The target is a YdhG-like domain-containing protein from Bacillota.

Target sequence: MEKDIIDEYIQNQDENVQEILVNVRKIIETALPEFTISLAYGMPTYKSKRNLIHFAANKNHLGVYPTPKVIEAFSDELKEYKTSKGAVQFPYNKPIPYELIGKMAKYSYDLYTR

Starting antibody Fv, numbered sequentially along each chain: VH: QVQLQESGPGLVKPSETLSLTCTVSGGSEDGYYIYEGWIRQPPGKGLEWIGSINFQLDPKYNPSLKSRVTISVDTSKNQFSLKMNSMTAADTAVYYCARTDVLEVEEGEEVEEEEESYWGQGTLVTVSS VL: QSALTQPPSVSGAPGQRVAISCTGSSANINDGNEVHWYQQLPRTAPKLLIYGNNKRPSGVPDRFSGSQSGTSASLVITGLQPEDEADYFCQSYDHVKQAAVFGTGTKVTVL

All structures and binding effects described here come from a prediction model, not from experiments.

## Variant 1: CDR-H3 and CDR-L3

Combining VH E115Y with VL Y93W underperforms the starting design in silico. VH Tyr115 still lies against target Tyr41, but trades the glutamate's hydrogen bond to it for one to target Asn51. VL Trp93 adds contact with target Tyr41, while VH Tyr33 loses target Tyr41 and Met43. These losses may outweigh the added aromatic surface, though neither change can be blamed alone.

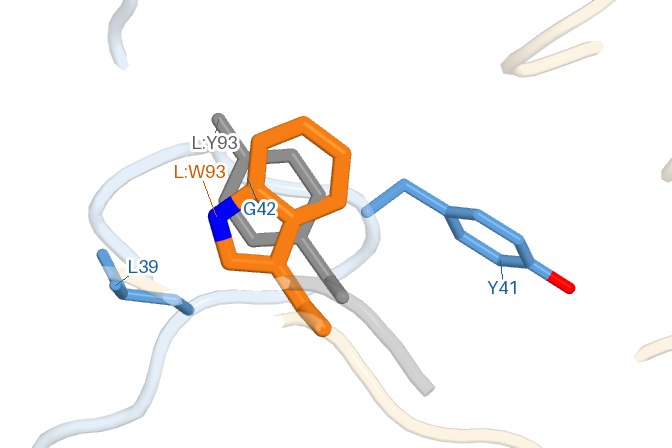
VL Y93W beside target Leu39, Tyr41 and Gly42, with the old side chain gray, the new one orange and target residues blue. The close-ups each come from a single predicted structure, whose polar contacts are dashed; the text follows the consensus of the predictions, so the two can differ.

## Variant 2: CDR-L1

VL N33G performs about as well as the starting design in silico and is not kept. The asparagine only grazes target Leu39, and glycine makes no lasting contact. Hydrogen bonds from VH Tyr35 and Glu115 to target Tyr41 also disappear, suggesting that they are dispensable.

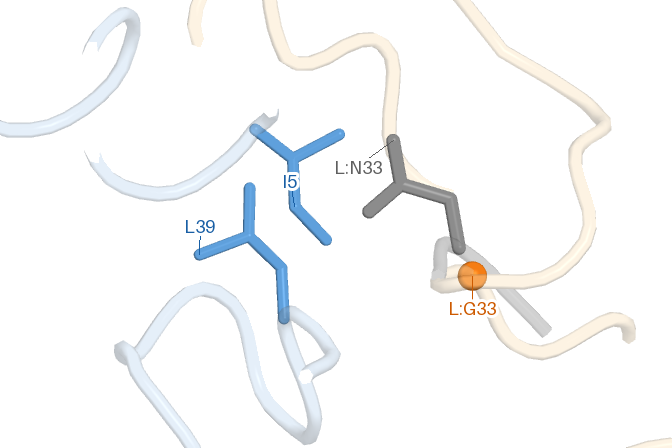
VL N33G with target Ile5 and Leu39.

## Variant 3: CDR-L3

With VL H95V, the antibody is more likely to bind, by the model, and becomes the running best. Histidine rests against target Ile5, Glu8 and Leu39 and hydrogen-bonds to Glu8. Valine gives up that bond, keeps the packing and adds target Tyr9, so a compact nonpolar group appears to suit this largely hydrophobic patch. Elsewhere, VH Gln56 gains hydrogen bonds to target Asn58 and His61, while the same two bonds to target Tyr41 are lost again.

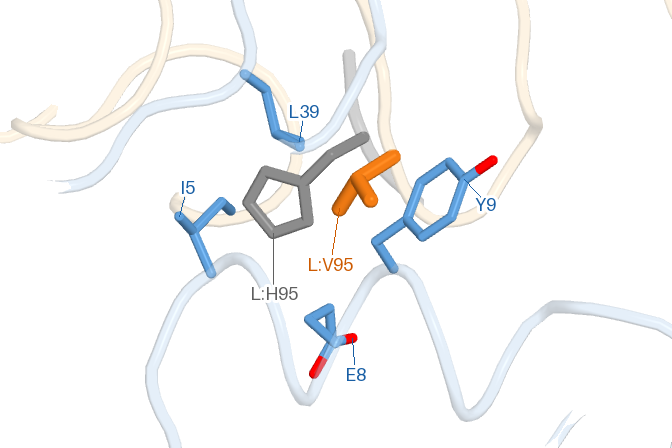
VL H95V among target Ile5, Glu8, Tyr9 and Leu39.

## Variant 4: CDR-L3

The pair VL Y93W and VL A100W outperforms the running best in silico, and both changes are carried forward. VL Ala100 has no stable target contact, whereas the much larger tryptophan reaches target Tyr41. VL Trp93 stays against target Gly42 but lacks the tyrosine's contact with target Leu39. The new aromatic packing is a plausible source of the gain, although VL A100W is never tested alone.

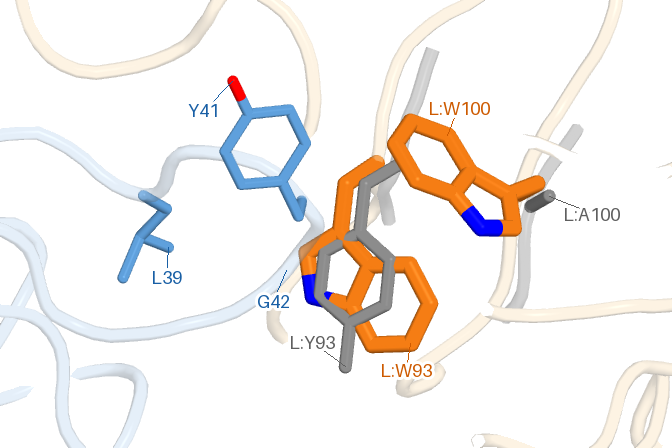
VL Y93W and A100W with target Leu39, Tyr41 and Gly42.

## Variant 5: CDR-H3

VH V111L together with VH E115Y makes binding less likely, by the model, so variant 4 remains the running best. VH Tyr115 lies against target Tyr41, which the glutamate now only skims. However, VH Leu111 loses valine's contact with target Tyr112, and VH Asn54 loses its hydrogen bond to target Asn58. Both variants containing VH Tyr115 fall behind, which casts suspicion on it without isolating it.

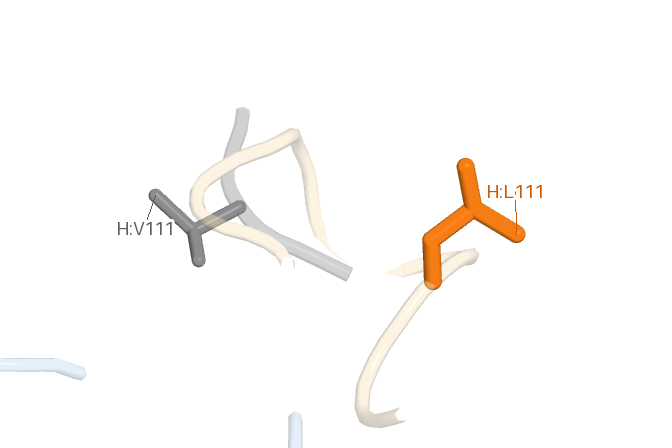
VH V111L, with the old binder laid onto the new pose and no target residue near enough to draw.

## Variant 6: CDR-H1 and CDR-H3

Pairing VH Y35E with VH V111L underperforms in silico, and neither is retained. Here leucine keeps valine's contact with target Tyr112, adds target Lys69 and forms a backbone hydrogen bond to target Arg50. VH Glu35 loses the tyrosine's marginal contact with target Tyr41. The contacts do not explain the decline; replacing an aromatic ring with a charge may disturb the antibody's own packing.

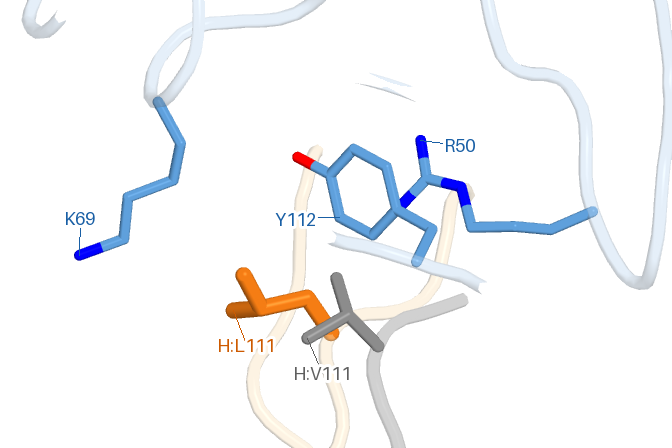
VH V111L with target Arg50, Lys69 and Tyr112.

## Variant 7: CDR-L1 and CDR-L3

A variant carrying VL E34H and VL W93H is less likely to bind than the running best, by the model, and is dropped. VL residue 34 still only brushes target Ser38 and Ala40, and VL residue 93 still meets target Gly42. The smaller, more polar ring of VL His93 may cover that loop less well. VH Tyr32 and Tyr33 also lose some packing, leaving the cause uncertain.

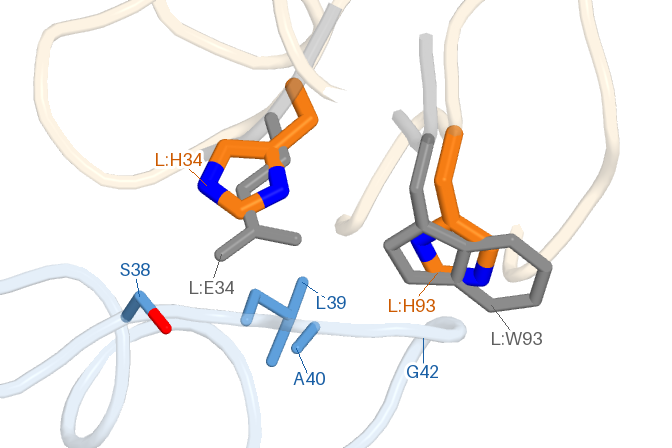
VL W93H and E34H with target Ser38, Leu39, Ala40 and Gly42.

## Variant 8: CDR-H3 and CDR-L2

VH V111L with VL P57A leaves the modelled likelihood of binding about level, and the running best stands. Leucine makes the same added contacts as in variant 6, while VL residue 57 has no steady partner as either proline or alanine. The comparison points to VH Y35E as the probable liability in variant 6.

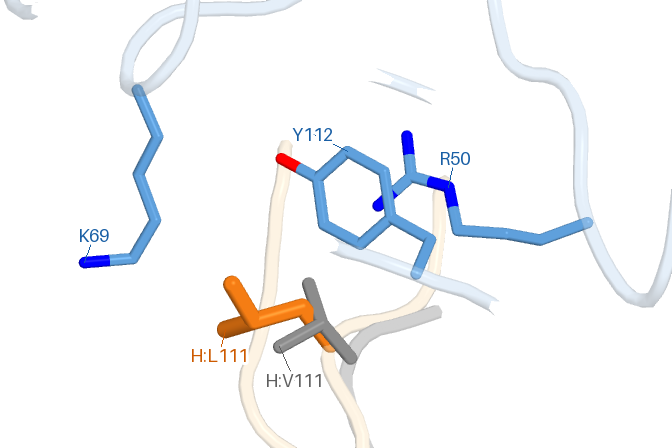
VH V111L beside target Arg50, Lys69 and Tyr112.

## Variant 9: CDR-H1 and CDR-H3

Together, VH E29K and VH V111M roughly match the running best in silico and are not adopted. VH residue 29 loses its backbone hydrogen bond to target Lys85. Methionine exchanges valine's packing against target Tyr112 for a backbone hydrogen bond to target Arg50. Both positions seem tolerant, unless their effects cancel.

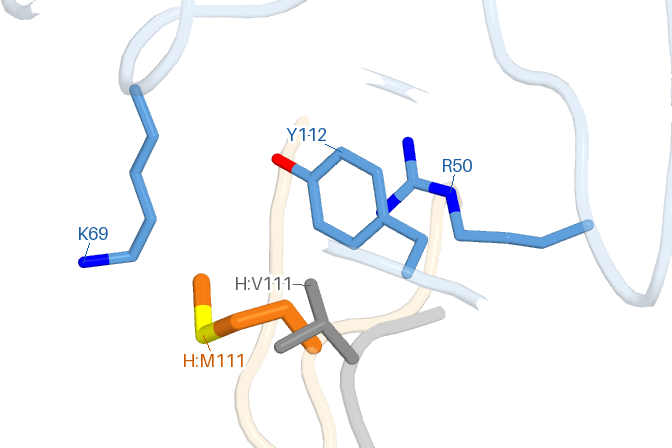
VH V111M with target Arg50, Lys69 and Tyr112.

## Variant 10: CDR-H3 and CDR-L1

By the model, binding is less likely with VH E104W and VL E34V, which are discarded. VH Glu104 forms a salt bridge with target Arg50 and a hydrogen bond to target Tyr112. Tryptophan loses both, instead contacting target Asn51, His54 and Pro66 through Pro68, and VH Tyr32 changes partners. VL residue 34 remains peripheral. Broader packing apparently fails to replace the charge pair.

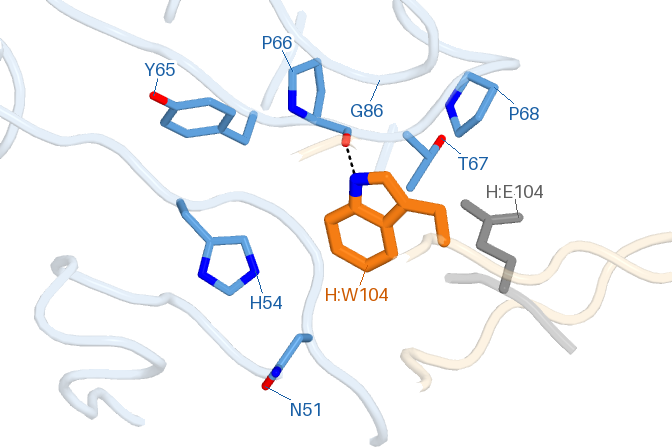
VH E104W with target Asn51, His54, Tyr65, Pro66, Thr67, Pro68 and Gly86.

## Variant 11: CDR-H2 and CDR-L3

VH F55M plus VL V95R underperforms the running best by a wide margin in silico. VH Phe55 rests against target Tyr65 and Ala87, whereas methionine makes only glancing contacts. VL Arg95 gains a salt bridge with target Glu8 but loses target Tyr9, and VL Gln98 no longer hydrogen-bonds to target Gln13. Lost aromatic packing and a bulky charge in a nonpolar patch could each contribute, and neither change is kept.

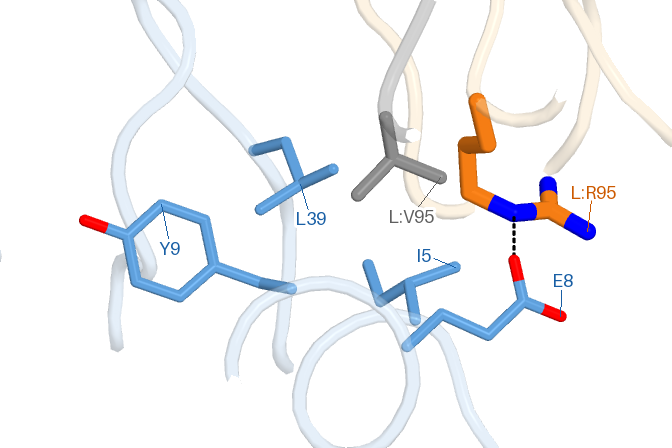
VL V95R among target Ile5, Glu8, Tyr9 and Leu39.

## Variant 12: CDR-L1 and CDR-L3

VL N30H and VL V96Y make little difference in silico, leaving variant 4 in place. VL His30 sits against target Ile5, which asparagine only grazes. VL residue 96 hardly reaches target Asn12 as either valine or tyrosine, so the extra bulk probably goes unused at this edge.

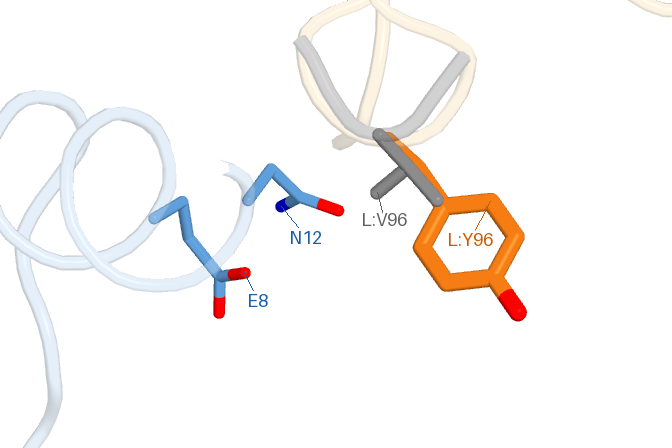
VL V96Y near target Glu8 and Asn12.

## Variant 13: CDR-H3

The single change VH V102L underperforms in silico and is set aside. Both side chains contact target Tyr41, but with leucine, VH Tyr32 loses target Thr67, VH Tyr33 loses target Met43, and VH Glu104 loses its hydrogen bond to target Tyr112. Leucine branches farther from the backbone than valine, and that shape may unsettle its neighbors.

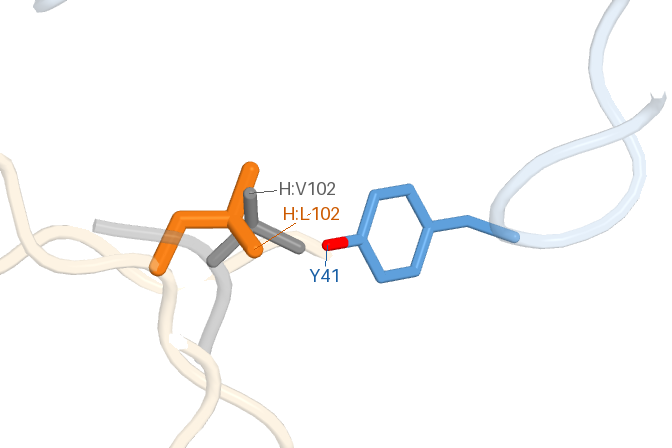
VH V102L against target Tyr41.

## Variant 14: CDR-H1

Introducing VH G31P and VH Y32W makes binding more likely, by the model, and gives a new running best. VH Tyr32 contacts target Thr67, Pro68, Lys85 and Gly86. Tryptophan keeps target Lys85 and otherwise moves to target Tyr41, Met43, His54 and Tyr65, a largely aromatic cluster that should suit its broad ring. VH Pro31, like glycine, only brushes target Lys85 but may stiffen the loop. The two contributions cannot be separated.

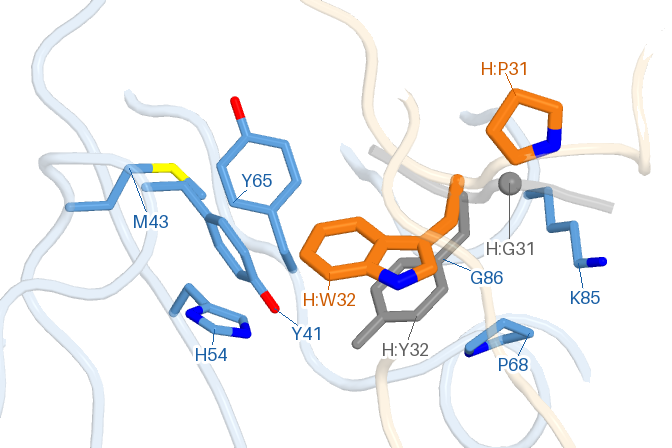
VH Y32W and G31P with target Tyr41, Met43, His54, Tyr65, Pro68, Lys85 and Gly86.

## Variant 15: CDR-L3

VL Q98F is about as likely to bind as the running best, by the model, and is not retained. Phenylalanine preserves contact with target Asn12 and swaps a hydrogen bond to target Gln13 for packing against target Tyr9. Because VL Val95 loses that same tyrosine, the contact may simply be redistributed.

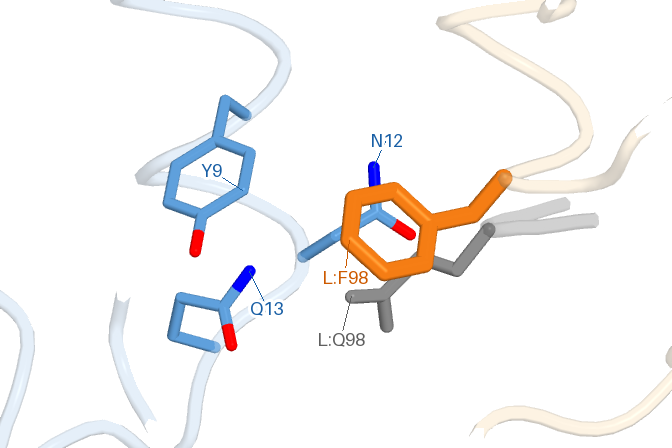
VL Q98F with target Tyr9, Asn12 and Gln13.

## Variant 16: CDR-H3

With VH V102I and VH E115F, performance in silico is essentially unchanged, and the running best stays. Both positions contact target Tyr41 before and after, so the larger groups find no new partner. Isoleucine shares valine's branching next to the backbone, which may explain why it seems better tolerated than leucine.

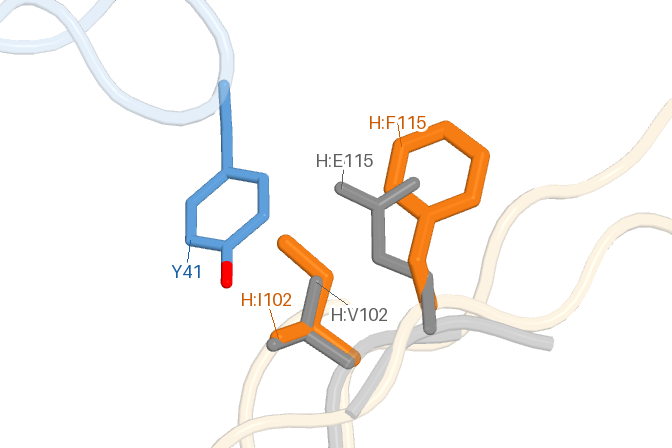
VH V102I and E115F around target Tyr41.

## Variant 17: CDR-H3 and CDR-L3

The combination of VH V102T and VL Q98R underperforms in silico and is not carried forward. Threonine keeps valine's shape and its contact with target Tyr41, but brings a hydroxyl that may be costly to bury. VL Arg98 replaces the hydrogen bond to target Gln13 with one to the backbone of target Asn12 and a salt bridge to target Asp14. The contacts alone do not account for the decline.

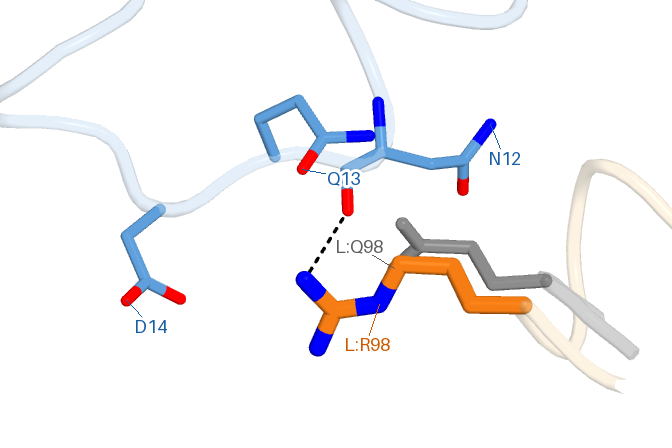
VL Q98R with target Asn12, Gln13 and Asp14.

## Overall best design

Variant 14 is the overall best and is far more likely to bind than the starting design, by the model. It carries VH G31P and Y32W with VL Y93W, H95V and A100W.

Final sequence: VH: QVQLQESGPGLVKPSETLSLTCTVSGGSEDPWYIYEGWIRQPPGKGLEWIGSINFQLDPKYNPSLKSRVTISVDTSKNQFSLKMNSMTAADTAVYYCARTDVLEVEEGEEVEEEEESYWGQGTLVTVSS VL: QSALTQPPSVSGAPGQRVAISCTGSSANINDGNEVHWYQQLPRTAPKLLIYGNNKRPSGVPDRFSGSQSGTSASLVITGLQPEDEADYFCQSWDVVKQAWVFGTGTKVTVL

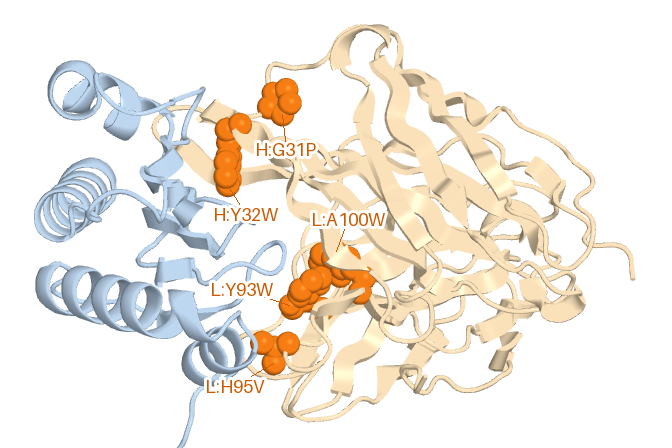
The final complex, with the target pale blue, the binder pale orange and side chains that differ from the start as orange spheres.

## What the target wants from a binder

The predictions favor aromatic and nonpolar packing around target Tyr41, Gly42, Met43 and Tyr65. This comes from VH Trp32 (introduced with VH Pro31), VH Tyr33 and Phe55, the VL Trp93 and Trp100 pair, and valine or perhaps isoleucine at VH 102. A compact hydrophobic residue at VL 95 suits target Ile5, Tyr9 and Leu39.

The favored design also keeps its polar partners: acidic VH Glu104 and Glu113 for target Arg50, VH Glu106 for target Lys69, and the amides of VH Asn54 and Gln56 for target Asn58.

The predictions disfavor leucine at VH 102. On the weaker evidence of paired changes, they also argue against VH Glu35, Thr102, Trp104 and Tyr115, VL His93, and especially VH Met55 with VL Arg95. An added salt bridge or a larger side chain is not enough in itself to improve predicted binding.